User: The target is the regulatory protein RecX from Slackia: MPYVGGDEFLGVAREPVTRDPSEEESKAFSAVLRFLAARDRCAADMDRKLADKGFDADTRASAIERAQACGLLDDARYAGSFIRMRVAQSKGRMRIERELEESGIALSDVPGWPDDFFGGESEADRAYASLVARPPRRSRDVRATAYRRLVRKGFAPSAARSAACRYAENDAYFSRMDEA

The starting design is a 74-residue minibinder: SEELIRALRRELEALEDAAAAFKEYRRSNGDDDPALNRPIRRAFRVELADLIERLERAREEERRRRRRRRRRRR

Computed backbone of the complex, before any changes:
Amino acid sequence: MPYVGGDEFLGVAREPVTRDPSEEESKAFSAVLRFLAARDRCAADMDRKLADKGFDADTRASAIERAQACGLLDDARYAGSFIRMRVAQSKGRMRIERELEESGIALSDVPGWPDDFFGGESEADRAYASLVARPPRRSRDVRATAYRRLVRKGFAPSAARSAACRYAENDAYFSRMDEA
Amino acid sequence: SEELIRALRRELEALEDAAAAFKEYRRSNGDDDPALNRPIRRAFRVELADLIERLERAREEERRRRRRRRRRRR
Repeated sequence: MPYVGGDEFLGVAREPVTRDPSEEESKAFSAVLRFLAARDRCAADMDRKLADKGFDADTRASAIERAQACGLLDDARYAGSFIRMRVAQSKGRMRIERELEESGIALSDVPGWPDDFFGGESEADRAYASLVARPPRRSRDVRATAYRRLVRKGFAPSAARSAACRYAENDAYFSRMDEA
Repeated sequence: SEELIRALRRELEALEDAAAAFKEYRRSNGDDDPALNRPIRRAFRVELADLIERLERAREEERRRRRRRRRRRR
């Protein structure tokens, strides 16, 4: 006769081996790592990615909290890198703020916003510099063409108007002199 | 169980592929931000080690189940 061990002797069945909730959390955290392998992400985008993979809300929240605790997700770090990239692309402040809001990042959570990202340069000066660096195509109305481009880039109407007027005065003046 | 072993093996392979893709991306693009890359590499190592340990435990539990079945059938 086989020896009766302690668990068998007690006569109480342990919970059956079933799907472990921590297994789902581990799978979700592994998915976080796989998504981060491609690029840095904000927490809201990661949550959408995990939802698309079919993880439930509690599992997603747990995986994201763990990733944040490890420094793998950091919205302030993400926002800083994003802003620096968009400034380098000559995007205006209004567009950058809109894009951060769409990503679920409050501007109050971005350290040093806005002053640390522009080096003391005004939006009007940034807008003007962008026109000088990449001149608009020749047109009958250079000021209107420049203004439209700057608004598309996300400069506020006042900054875009100021820069477009300044650019058109210089461009039209010199172009007329050179052509004459 | 065999199902658990197969599932853990699939997860391990997927995580190894992601780790390799991350290393290749960094090599190819020359983008090496230590503040971001070091925590990610560390997290990959920790998760790979955990999956390996869980797979080994699942295999050992399956061996114990097989030994118990053989004893009951002698």

Where do they meet?

Advisor: The binder's two helices lie against a target helix running through Ser26, Ser30, Leu33, Arg34 and Ala37, and reach the nearby loop residues Asp40 and Leu72. Nonpolar contacts fill the middle, with salt bridges to the target's Arg34 and Arg66 at the edges. All structures and outcomes here come from computer prediction, with no binding measured.

User: What does Ile40Glu + Phe44Leu do in the binder's second helix?

Advisor: This variant ranks lower than the starting design. Ile40 rests on the target's Leu72, and Phe44 covers its Leu33 and Ala37, but with both replaced no reliable binding mode emerges. A charge beside a nonpolar surface and the loss of a broad ring could each hurt, and the pair cannot separate them.

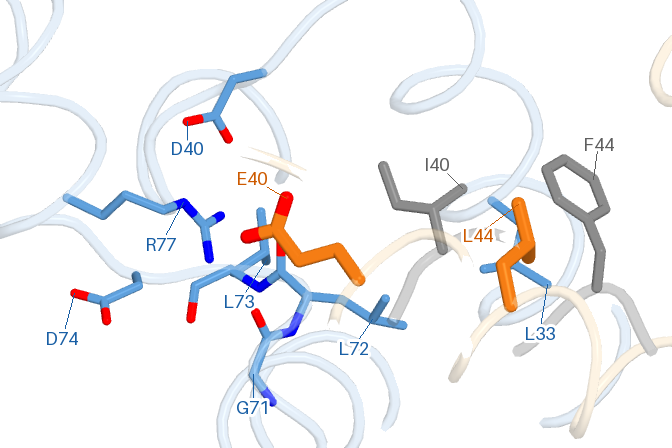
Ile40Glu + Phe44Leu overlaid on the earlier pose near target Leu33, Asp40 and Leu72, with old side chains gray, new ones orange and target residues blue. Dashes in these pictures mark polar contacts in a single prediction; a bond that most other predictions lack is treated as absent in the text.

User: And Glu11Met + Leu15Ala, in the first helix?

Advisor: The predicted effect is negative. Glu11 touches the target's Lys27 and forms a salt bridge with its Arg34, while Leu15 lies against its Ser30 and Leu33. Methionine has no charge and alanine has little reach, so either might explain why the variant cannot be placed with confidence.

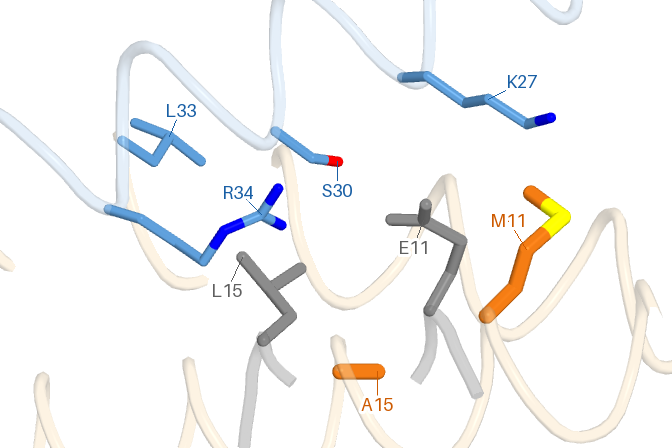
Glu11Met + Leu15Ala superimposed on the earlier pose, with target Lys27, Ser30, Leu33 and Arg34.

User: How does Leu15Thr fare?

Advisor: It is predicted to diminish binding, and its position on the target is uncertain. Threonine is shorter and more polar than leucine, so it probably covers the target's Ser30 and Leu33 less well.

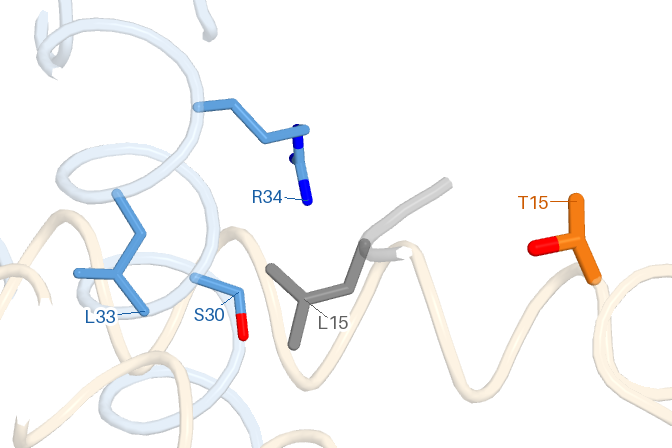
Leu15Thr set on the earlier pose beside target Ser30, Leu33 and Arg34.

User: What about Phe44Leu alone?

Advisor: That ranks worse too, with no dependable pose. Leucine keeps the nonpolar character, which suggests that spanning the target's Leu33 and Ala37 takes the size or flat face of the ring. The starting design remains the running best.

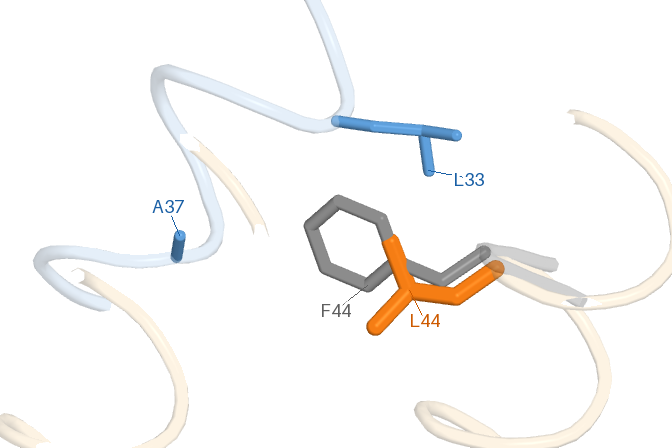
Phe44Leu overlaid on the earlier pose next to target Leu33 and Ala37.

User: What happens with Ile40Leu?

Advisor: It is predicted to boost binding greatly and becomes the running best. Isoleucine reaches only the target's Leu72, whereas leucine meets its Leu33, Leu36 and Leu72. The pose shifts, and the binder's own Leu36 also gains contact with the target's Leu72. The two side chains are equal in size, but leucine branches farther from the backbone, which likely lets it fit into this leucine cluster.

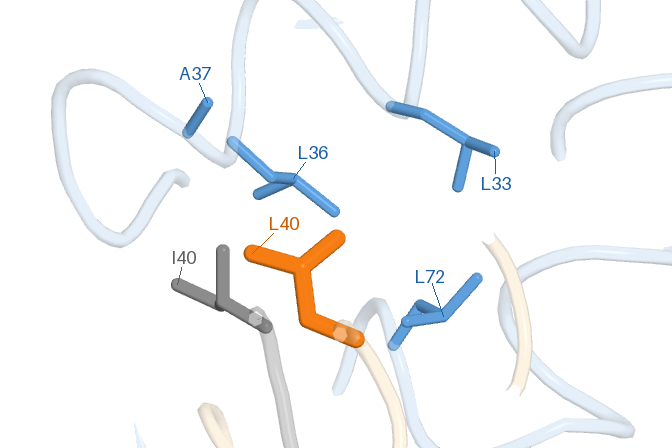
Ile40Leu among target Leu33, Leu36, Ala37 and Leu72.

User: Building on that, what of Leu40Phe + Arg64Lys?

Advisor: The pair is computed to be strongly unfavorable, leaving no trustworthy pose. Arg64, farther along the second helix, has no stable contact with the target, so suspicion falls on a rigid ring crowding the leucine cluster. Neither replacement is tested alone, however.

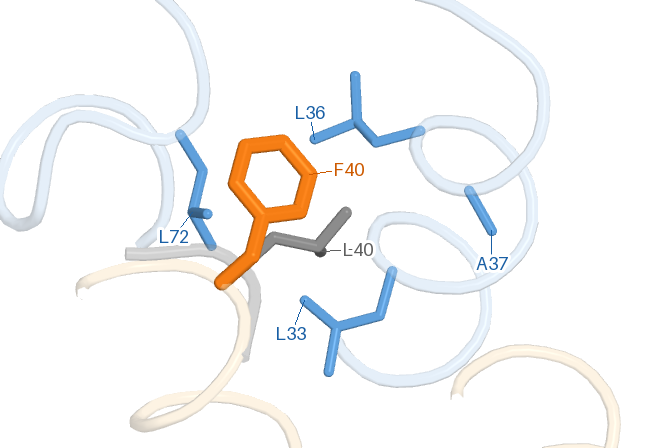
Leu40Phe with target Leu33, Leu36, Ala37 and Leu72.

User: How about Glu11Pro?

Advisor: This variant ranks far below the running best. Glu11 now leans on the target's Lys27, and with proline the binder has no well-defined placement. Proline lacks the backbone hydrogen that a helix needs for hydrogen bonding, so distortion of the first helix may matter as much as the lost side chain.

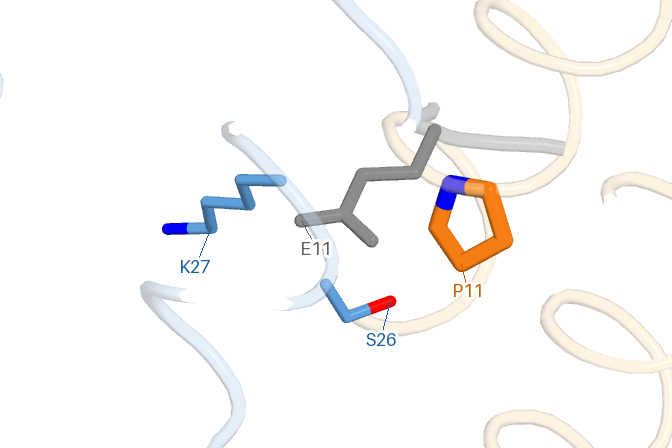
Glu11Pro superimposed on the earlier pose near target Ser26 and Lys27.

User: And Phe44Val?

Advisor: The predicted effect is strongly negative, and the pose becomes unreliable. Valine is even smaller than leucine and probably cannot bridge the target's Leu33 and Ala37. Both results point to a need for a broad side chain here.

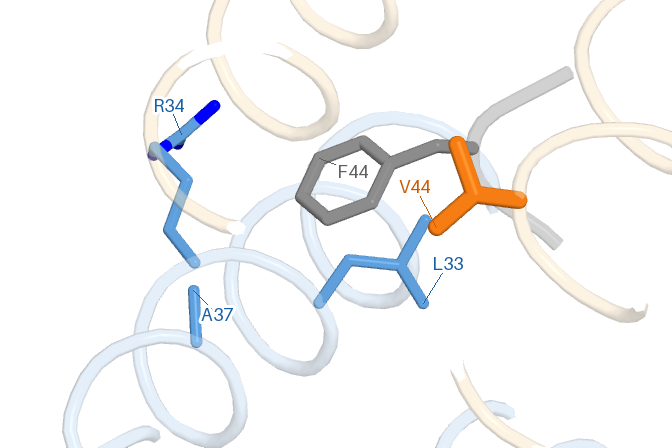
Phe44Val beside target Leu33, Arg34 and Ala37.

User: What does Leu40Val do?

Advisor: It ranks much worse. Valine keeps the contact with the target's Leu72 but loses those with its Leu33 and Leu36. As the pose shifts, the binder's Leu36 leaves the target's Leu72, and Phe44 leaves the target's Ala37. Like isoleucine, valine branches next to the backbone, and it seems unable to reach across the cluster.

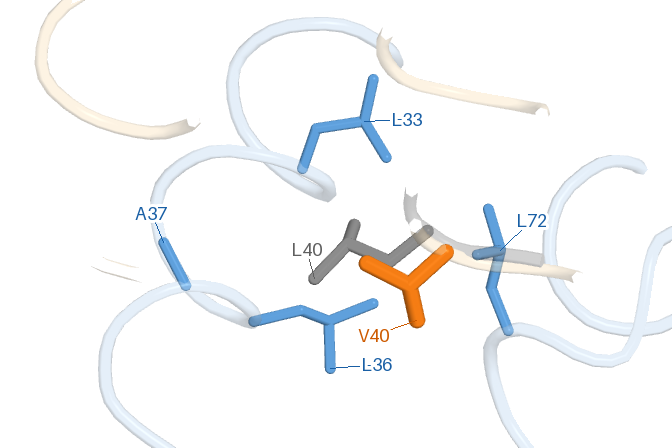
Leu40Val with target Leu33, Leu36, Ala37 and Leu72.

User: What about Phe22Tyr + Glu47His, one in each helix?

Advisor: Together they rank higher, and both are carried forward in the running best. Tyr22 sits on the target's Ala37 just as phenylalanine does. His47 gives up glutamate's salt bridge to the target's Arg66 but keeps the contacts with its Phe29 and Leu33. It also packs against the target's Ser26 and Ser30, hydrogen bonding to the Ser26 backbone and to Ser30. In the shifted pose, the binder's Glu11 touches and hydrogen bonds to that Ser30 as well.

A polar ring plausibly suits this mix of serines and nonpolar residues, though the gain can only be assigned to the pair.

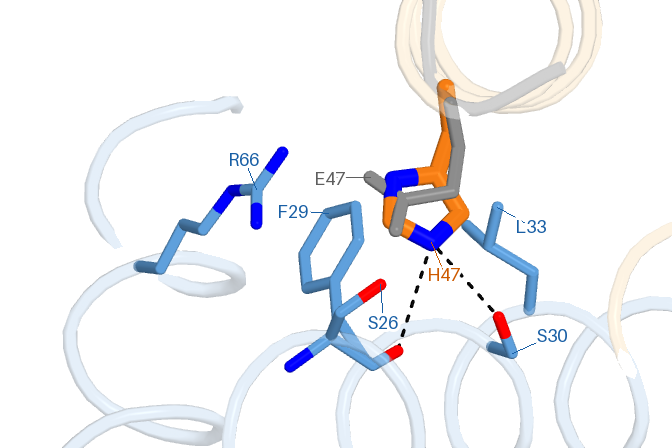
Glu47His among target Ser26, Phe29, Ser30, Leu33 and Arg66.

User: How does Arg54Lys, in the second helix, compare?

Advisor: It is predicted to diminish binding sharply, with no convincing pose. At this stage Arg54 only grazes the target's Ser22, Glu23 and Ser26, so its contacts hardly explain the drop. Lysine keeps the charge, hinting that arginine's reach or hydrogen-bonding group matters.

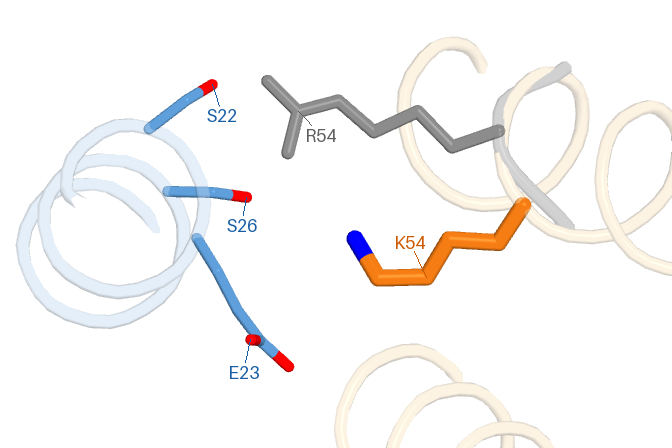
Arg54Lys overlaid on the earlier pose near target Ser22, Glu23 and Ser26.

User: And Arg54Trp?

Advisor: This is computed to be very unfavorable, again without a settled placement. Tryptophan trades arginine's light contacts for a bulky, uncharged ring at a polar edge. Neither charge alone nor bulk alone appears to stand in for arginine.

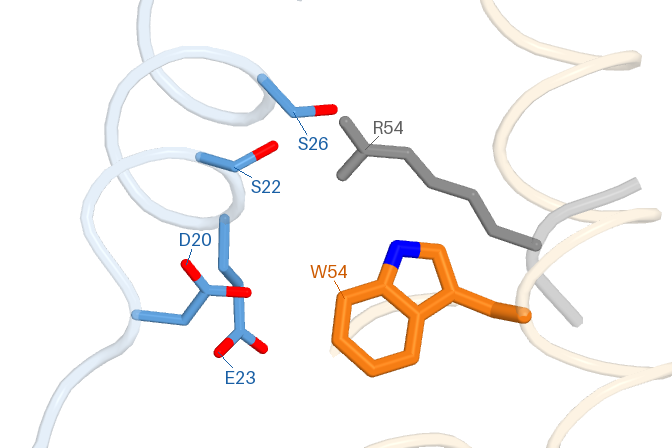
Arg54Trp set on the earlier pose by target Asp20, Ser22, Glu23 and Ser26.

User: What is the result of Leu4Arg + Phe44Leu?

Advisor: The variant ranks far lower and has no reliable pose. Leu4, early in the first helix, just brushes the target's Glu23, where arginine might offer an opposite charge. Losing the ring over the target's Leu33 and Ala37 is already unfavorable alone in the starting design, so Leu4Arg's own effect stays unknown.

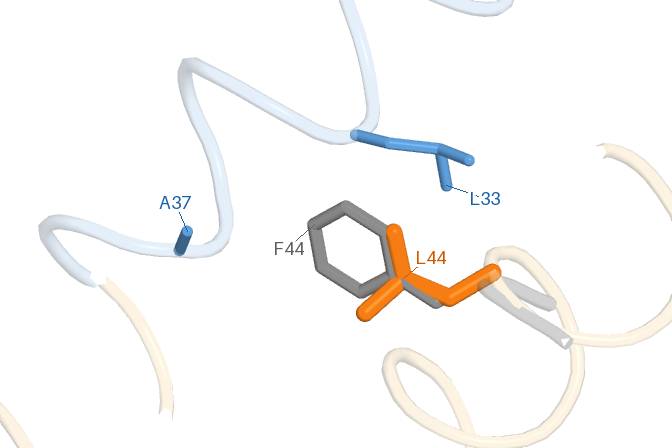
The Phe44Leu replacement of this variant superimposed on the earlier pose, with target Leu33 and Ala37.

User: What about Asp33Asn, in the loop between the binder's helices?

Advisor: The predicted effect is positive, and this becomes the running best. Asp33 puts a negative charge close to the target's Asp40. Asparagine is similar in shape but neutral, and only lightly touches the target's Asp40 and Arg77. The binder's Pro39 also gains a contact with the target's Gly71. Relief of charge repulsion is the likely reason.

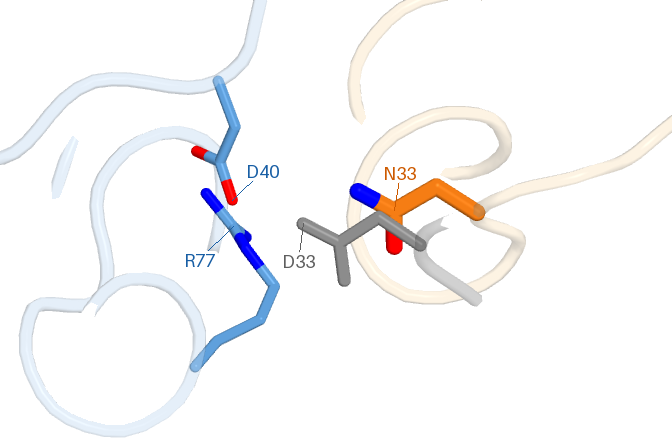
Asp33Asn near target Asp40 and Arg77.

User: And Asn37Ala + Arg74Asp?

Advisor: It ranks much worse, and the pose is no longer dependable. Neither Asn37, early in the second helix, nor Arg74, at the binder's tip, contacts the target consistently, so the contacts do not explain this result.

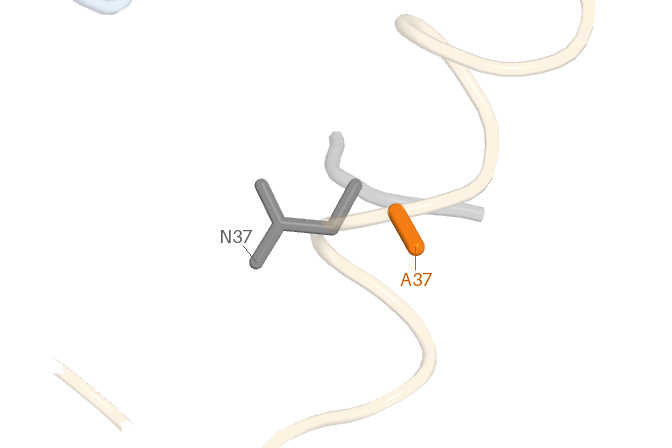
Asn37Ala overlaid on the earlier pose, with no target residue near enough to be drawn.

User: Which design comes out best overall?

Advisor: The one carrying Phe22Tyr + Asp33Asn + Ile40Leu + Glu47His, which ranks far above the start and has a confidently predicted interface: SEELIRALRRELEALEDAAAAYKEYRRSNGDDNPALNRPLRRAFRVHLADLIERLERAREEERRRRRRRRRRRR

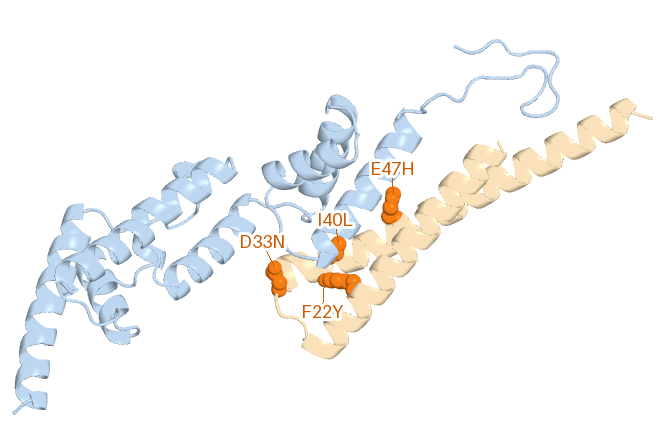
The whole final complex, with the target pale blue, the binder pale orange and side chains that differ from the start as orange spheres.

User: What does this target want from a binder?

Advisor: The predictions favor a closely fitted nonpolar core around the target's Leu33. Leucine at binder position 40 joins the target's Leu33, Leu36 and Leu72, while Phe44 spans its Leu33 and Ala37 and Leu15 covers its Ser30 and Leu33. The binder's Ala18, Tyr22, Leu36 and Ala43 extend that surface.

Around the core, they favor hydrogen-bonding side chains. The binder's Glu11 and His47 engage the target's Ser26 and Ser30, although His47 is only tested together with Tyr22, and Arg54 ends up hydrogen bonded to the target's Ser22. Binder position 33 does better with neutral asparagine than with an acid facing the target's Asp40.

The predictions argue against smaller side chains at binder positions 15 and 44, branching next to the backbone at 40, proline at 11, and lysine or tryptophan at 54. Glutamate and phenylalanine at 40 are also suspect, though each appears only alongside another replacement.